Q: The target is a bacterial deoxyribose-phosphate aldolase, possibly just one domain of it: MRDELAKYIEHTLLLPQAVESDYERLCREALEYEFHGVCVPPSRVRLACSILDGSDVRVVTVVGFPLGFQTTAAKVFEAENALAEGAQELDLVINIGLLKEGLWTAVEQEISSIVRAAERAADSGEESPVIKVIIETCYLTDKEKSTAAQIIHAAGADFVKTSTGFGPQGASVEDVALLHETVRGELRIKAAGGIRTRDHAMALVKAGAVRLGTSRGPDLIK

The starting design is a 63-residue minibinder: MIEGLSPEGRREVEEAIREYARAMREDAPNKVTIRAYRRLFRVLKKYGVRELLRVVLRRAISQ

Co-folded model of the target and the binder:
């Protein structure tokens, strides 16, 4: 249990057919390998929190996932509910269509609304829950990727995240490098989608990712 | 926030905002826009007005 890659991993299960025992195994693996966290559907946040109680393994869930086209009010409600159930980090999907239309103020306002919801949840003097925004790079031009990162940074979110894992393409070193060039260390980067080998994971980290979303966490560790 | 800036600080902030807004309005090459954004952020941080970034982005892009 000394693999440095483990601290980057958010061990992920978001398959619609997954059952309770699959989430129990996900959480046990995260404890065994000391991964940064697990990423589960909103309906499994309570279960994950119960299993991981007392550990350093974080519970992450998703908002507006995977398509991002829910209304702002629905995304805010989803975020508030997940935080109330114990989620510590939220992976929000950007409204991809509004981004591509160039309606960037609307995109920024939606992200800001989620950031404010997280701040309200931390009212007892605790640090705010971590907010990551998924842009789904497979649908974006390089200009749109860079613009999205600027919007996310300005809105006060903590991470830009490349991919849902449900799109036609996942993480690429080129996309991570572009996002890193845009924001440097001011906005952190999570890569996700199709990360199946240790070499690929290491290349993404070298390019600037500080979190990796993968269903193959143990496979990446020796 | 801007109220507390020296005349020199205010000019520097306003110039950085103007450069970023121009790059966005003119749909400048991506590298040019990234450079303008990174400079804007450094200038806002230098003068302790990082919260203006959201306001600047809303104004610069919505035009």
């Amino acid at each position: 249990m000394r693999d440095e890659l483990a601290k980057y991993i958010e061990h992920t299960l978001l398959l619609p057919q997954a059952v309770e025992s699959d989430y129990e195994r996900l959480c046990r693996e995260a404890l065994e390998y000391e991964f940064h966290g697990v990423c589960v559907p909103p309906s499994r946040v309570r279960l994950a929190c119960s299993i991981l109680d007392g550990s350093d393994v974080r519970v992450v869930t998703v908002v507006g996932f995977p398509l991002g086209f829910q209304t702002t009010a629905a995304k805010v409600f989803e975020a508030e509910n997940a935080l109330a159930e114990g989620a510590q980090e939220l992976d929000l999907v950007i409204n991809i269509g509004l981004l591509k239309e160039g309606l960037w103020t609307a995109v920024e306002q939606e992200i800001s609304s989620i950031v404010r919801a997280a701040e309200r949840a931390a009212d007892s003097g605790e640090e705010s829950p971590v907010i990551k925004v998924i842009i789904e790079t497979c649908y974006l031009t390089d200009k749109e990727k860079s613009t999205a990162a600027q919007i996310i940074h300005a809105a006060g979110a903590d991470f830009v995240k490349t991919s849902t894992g449900f799109g036609p393409q996942g993480a690429s070193v080129e996309d991570v490098a572009l996002l890193h060039e845009t924001v440097r260390g001011e906005l952190r980067i999570k890569a996700a989608g199709g990360i199946r080998t240790r070499d690929h994971a290491m290349a993404l980290v070298k390019a600037g990712a500080v979190r990796l979303g993968t269903s193959r966490g143990p496979d990446l560790i020796k | 926030m801007i109220e507390g800036l020296s005349p020199e600080g205010r000019r520097e902030v306003e110039e950085a905002i103007r450069e970023y807004a121009r790059a966005m309005r003119e749909d400048a090459p991506n590298k040019v826009t990234i450079r303008a954004y990174r400079r804007l952020f450094r200038v806002l941080k230098k003068y302790g007005v990082r919260e203006l970034l959201r306001v600047v982005l809303r104004r610069a892009i919505s035009q």

Where do they meet?

A: The site is mostly helical, taking in target residues W104 to E108, D142 to A155 and L178 to V183, plus a loop carrying R184 and E186. Here, residues numbered above 100 are the target's and the rest are the binder's. All structures and binding outcomes are computational estimates, and none has been measured.

The binder's first helix presents Y20 to Q150, and D27 in the following loop forms a salt bridge with K143. Its second helix stretches from D142 and S146 to E186, while its third lies against W104, E108, H153 and A154.

Q: What does A28->K do?

A: Predicted affinity is essentially unchanged, so the starting design remains the running best. This loop residue hydrogen-bonds to target K143 through its backbone, which alanine and lysine can both do.

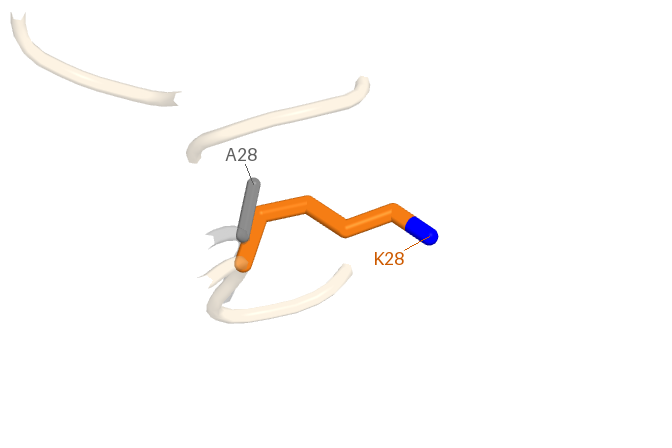
A28->K, with the old side chain gray and the new one orange; target residues, blue in close-ups, are too distant to appear here. Only one of the repeated predictions is pictured each time, with dashes for its possible hydrogen bonds; the discussion ignores those that don't recur across predictions.

Q: And I34->L, in the second helix?

A: The design is far less likely to bind, by the model. I34 rests against target S146, E181 and T182, whereas with leucine the binder has no reliable placement. The two side chains are equal in size, so the position of the branch may matter.

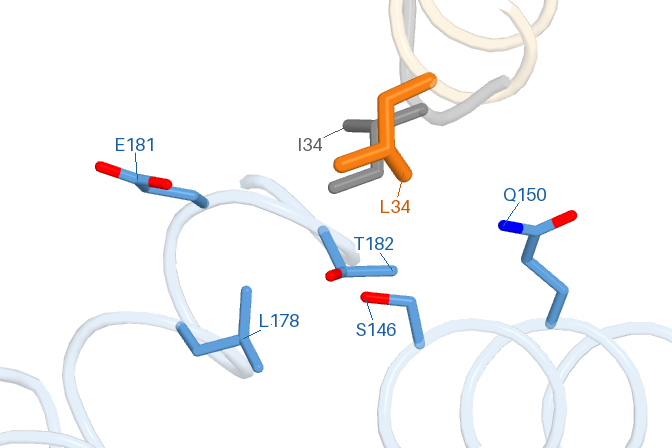
I34->L beside target S146, Q150, L178, E181 and T182.

Q: What about F41->Q, further along that helix?

A: Predicted affinity increases, and this becomes the running best. Phenylalanine lies against target H153 and E186. Glutamine still touches E186 and adds hydrogen bonds to it and to the backbone of R184. An amide seems to suit this polar loop, even though binder K45 loses its salt bridge to E186.

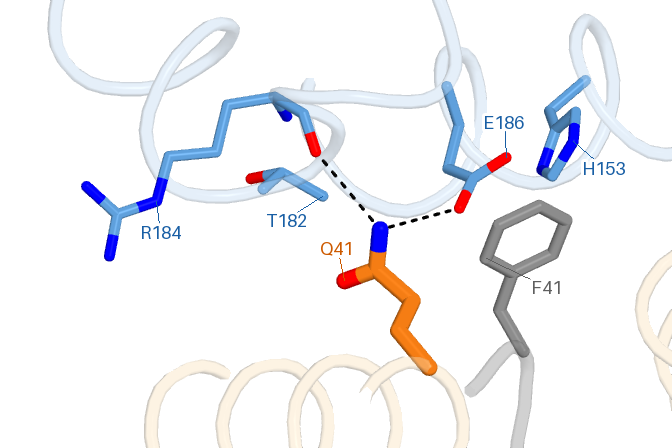
F41->Q with target H153, T182, R184 and E186.

Q: How does N30->S + L53->E fare?

A: It is far inferior by the score, with no dependable bound arrangement. N30 hydrogen-bonds to target S146 and the D142 backbone, while L53 leans on H153 and E186. Serine may be too short, or glutamate may repel E186, but their effects cannot be separated.

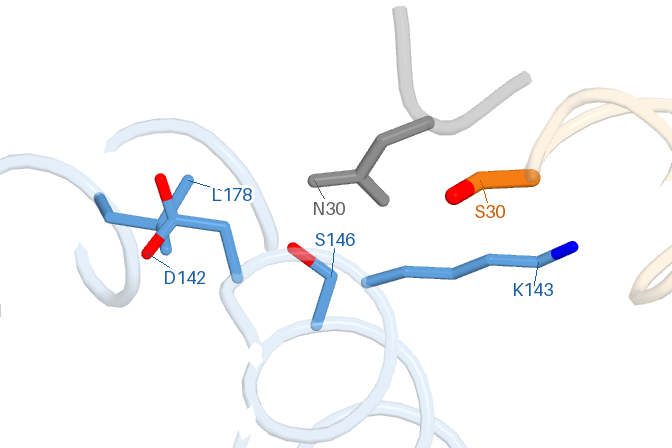
N30->S near target D142, K143, S146 and L178.

Q: What happens with L57->V, in the third helix?

A: This design is more likely to bind, by the model, and is carried forward. Leucine touches target H153 and A154, valine only A154. However, binder R54 gains contact with A154, and R58 and I61 with E108, suggesting that the smaller side chain lets the helix settle closer.

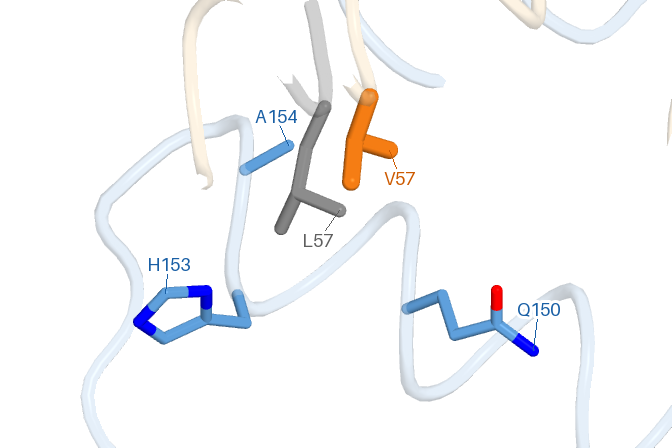
L57->V facing target Q150, H153 and A154.

Q: And R38->D, in the second helix?

A: Predicted affinity decreases, so arginine stays. R38 sits near target R184, another positive charge, and aspartate turns that pairing into a salt bridge. That looks favorable, and although binder R54 loses contact with H153, the contacts do not clearly explain the decline.

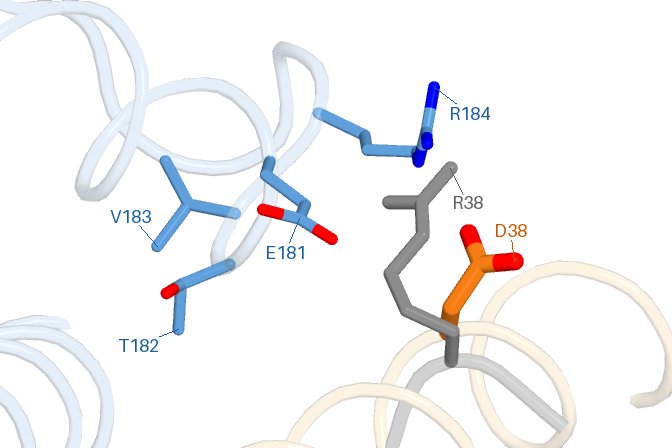
R38->D alongside target E181, T182, V183 and R184.

Q: What does I61->V do near the binder's C-terminus?

A: It makes the design far inferior by the score. Isoleucine reaches target W104, E108 and I151, while valine, one carbon smaller, keeps only W104 and I151. The extra reach appears important at this end of the third helix.

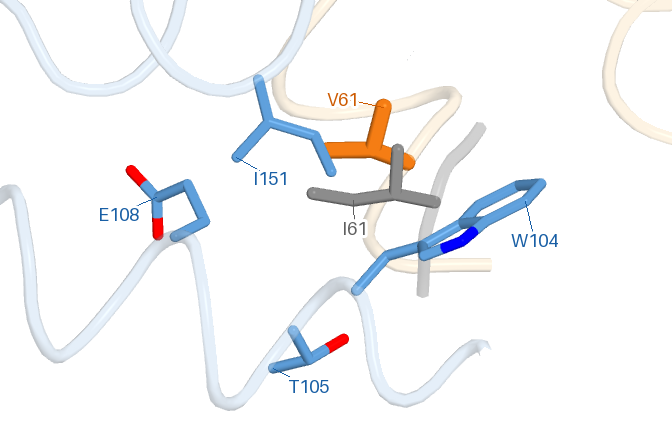
I61->V among target W104, T105, E108 and I151.

Q: How about A21->E + R38->S?

A: The pair is less likely to bind, by the model, and is dropped. Position 21, in the first helix, has no consistent target contact with either residue. Serine at 38 removes the like-charge pairing but only grazes target R184. Either change could be responsible.

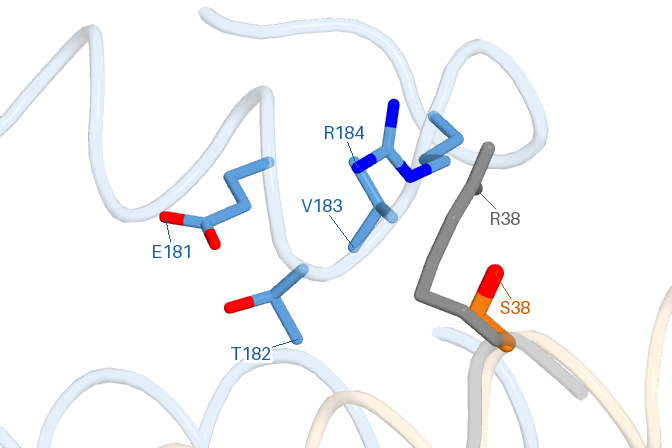
R38->S with target E181, T182, V183 and R184.

Q: What comes of I17->A, in the first helix?

A: Predicted affinity decreases sharply. I17 makes no lasting contact with the target, yet the alanine design finds no convincing bound position. Isoleucine may support the binder's own core, holding the helices in the arrangement that the interface needs.

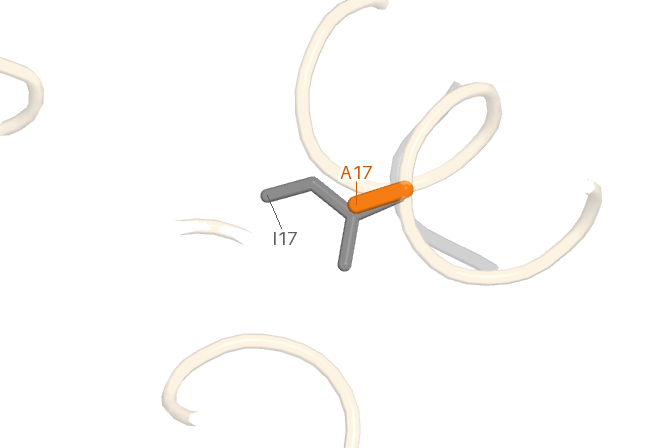
I17->A laid onto the earlier design's pose, with no target residue near enough to draw.

Q: And M24->F + L44->T?

A: The design is superior by the score and becomes the running best. Methionine, in the first helix, only brushes target T147 and Q150, whereas phenylalanine sits against W104 and T147. Position 44, in the second helix, has no regular target contact either way. An aromatic ring meeting tryptophan is a plausible source of the gain, but neither change is tested alone.

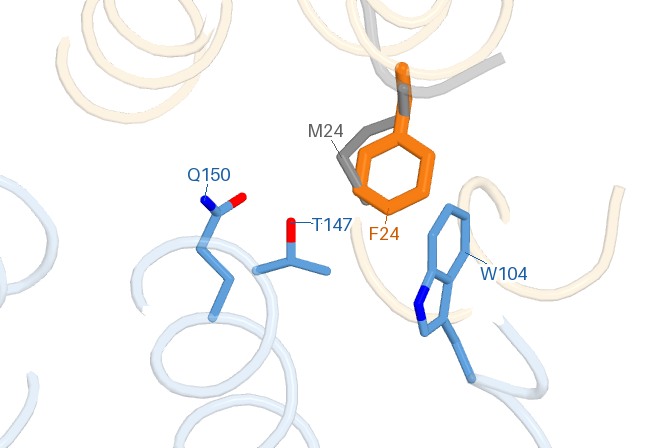
M24->F beside target W104, T147 and Q150.

Q: What does R38->S do by itself on this running best?

A: Binding becomes far less likely, by the model. Here arginine lies against target R184 despite their shared charge, and serine hardly reaches it. Binder I34 also loses T182, and Y37 loses V183. The long side chain may help seat this whole stretch of helix.

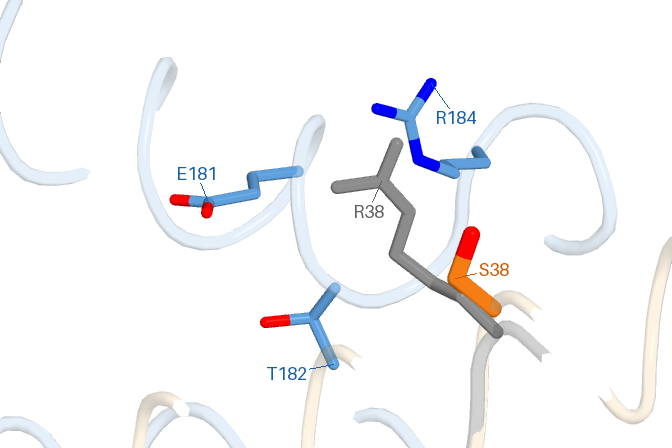
R38->S near target E181, T182 and R184.

Q: What about R35->A, in the same helix?

A: It is level by the score, and the running best stands. Neither residue engages the target consistently, so this arginine seems to contribute little to the interface.

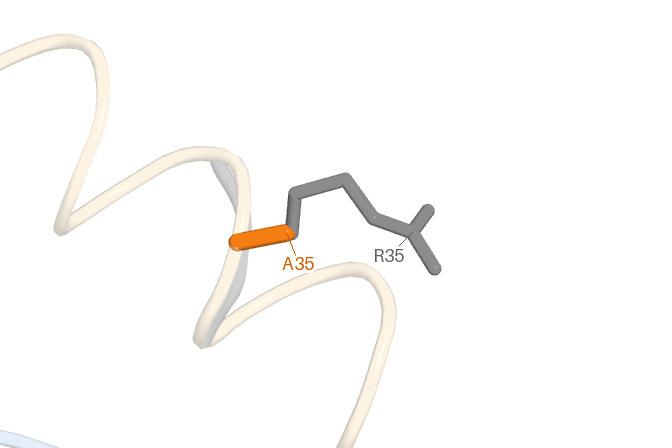
R35->A, with no target residue within drawing range.

Q: How does R38->P + L53->M turn out?

A: Predicted affinity decreases greatly. R38 contacts target R184 and L53 contacts H153 and E186, but the changed binder has no trustworthy placement. Proline lacks the backbone hydrogen-bond donor a helix uses and may distort it, though methionine could share the blame.

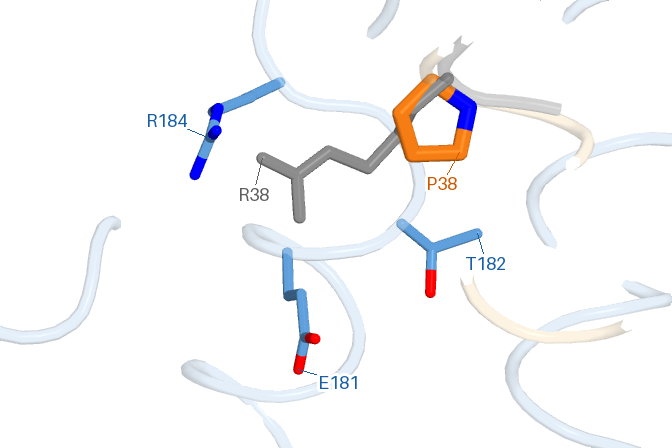
R38->P laid onto the earlier design's pose, with target E181, T182 and R184.

Q: And R54->I, in the third helix?

A: By the score, it is far inferior. Arginine spans target H153 and A154, while isoleucine touches only A154, and binder R58 loses its packing against E108. A long, flexible side chain probably follows this surface better than a short, branched one.

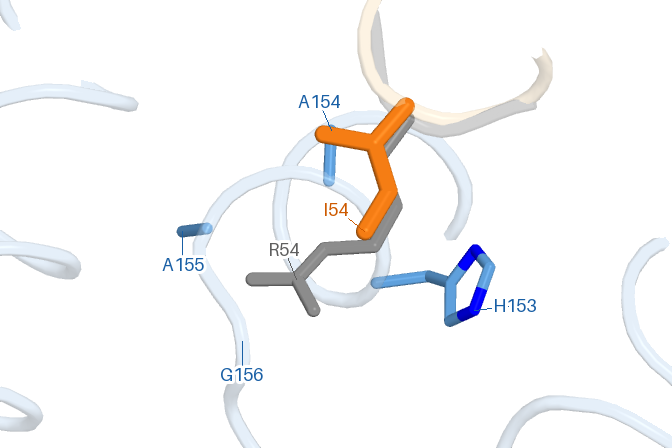
R54->I next to target H153, A154, A155 and G156.

Q: What about R58->N, one turn along?

A: The design is much less likely to bind, by the model. R58 touches target E108 and A154, forming a salt bridge with the former and a hydrogen bond to the latter's backbone. Asparagine merely touches E108, and binder Q41 also loses both its hydrogen bonds to the target loop. Arginine's charge and length both appear useful.

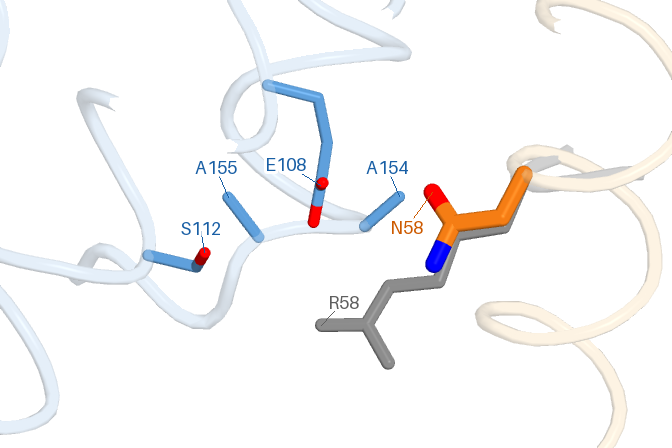
R58->N with target E108, S112, A154 and A155.

Q: What does E14->L do in the first helix?

A: Predicted affinity stays about the same, and the change is not kept. Neither side chain has a persistent target contact, which may be why trading a charge for a hydrocarbon matters so little.

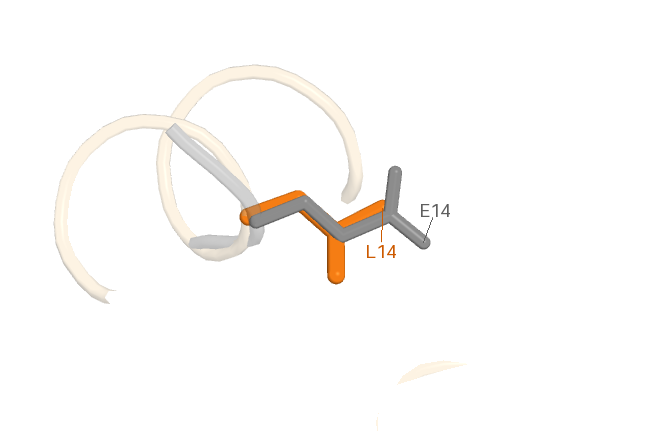
E14->L, with no target residue close enough to show.

Q: How about R38->F + Q41->Y?

A: This pair is far inferior by the score. Phenylalanine makes only glancing contact with target R184, where arginine packs. Tyrosine touches H153 and E186 and still hydrogen-bonds to E186, but lacks glutamine's bond to the R184 backbone. Binder L53 also loses H153 and E186. The rings may fit poorly along the loop, though neither can be singled out.

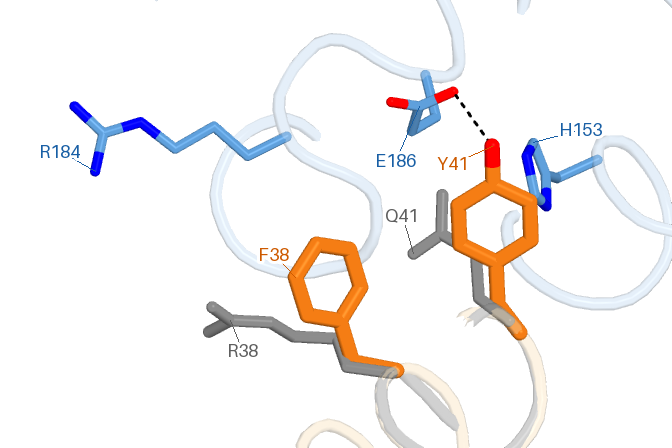
R38->F + Q41->Y, with the old binder laid onto the new pose beside target H153, R184 and E186.

Q: And T33->Q, early in the second helix?

A: Binding is about as likely as before, by the model, so threonine stays. It skims target K143 and Q150, while the longer glutamine rests on K143 without any evident benefit.

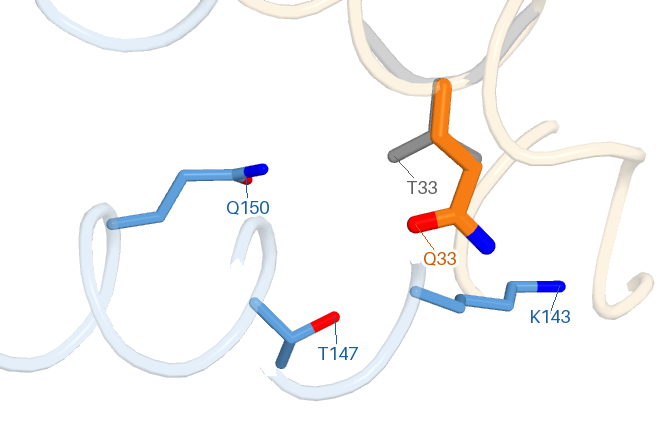
T33->Q near target K143, T147 and Q150.

Q: Which design is best overall?

A: The one carrying M24->F + F41->Q + L44->T + L57->V. It is far superior to the start by the score, and its interface is predicted with confidence.

Its sequence is: MIEGLSPEGRREVEEAIREYARAFREDAPNKVTIRAYRRLQRVTKKYGVRELLRVVVRRAISQ

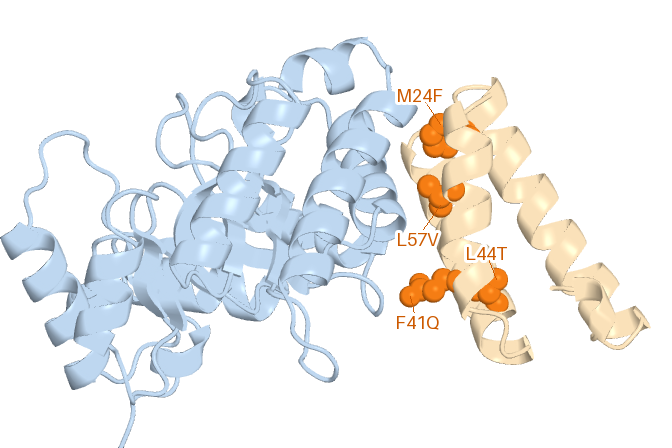
The whole final complex, with the target pale blue, the binder pale orange and side chains that differ from the start as orange spheres.

Q: What does this target want from a binder?

A: The predictions favor hydrophobic packing around target W104, with isoleucine at binder position 61 and probably phenylalanine at 24. Across H153 and A154, they favor a compact valine at 57 and long arginines at 54 and 58, the latter pairing with E108. At the target loop, they favor glutamine at 41 for hydrogen bonds and arginine at 38, despite the nearby positive charge of R184.

Binder I34 and Y37 cover the surface around T182. Y20, D27 and N30 supply polar contacts to Q150, K143 and S146 respectively, though their individual worth is untested.

The predictions argue against shortening 38, 54, 58 or 61, moving the branch at 34, or trimming I17, even though it has no steady hold on the target. L53 is best left alone for now, since its replacements appear only in inferior pairs. Positions 28, 33, 35 and 14 tolerate the changes tried, with no predicted gain.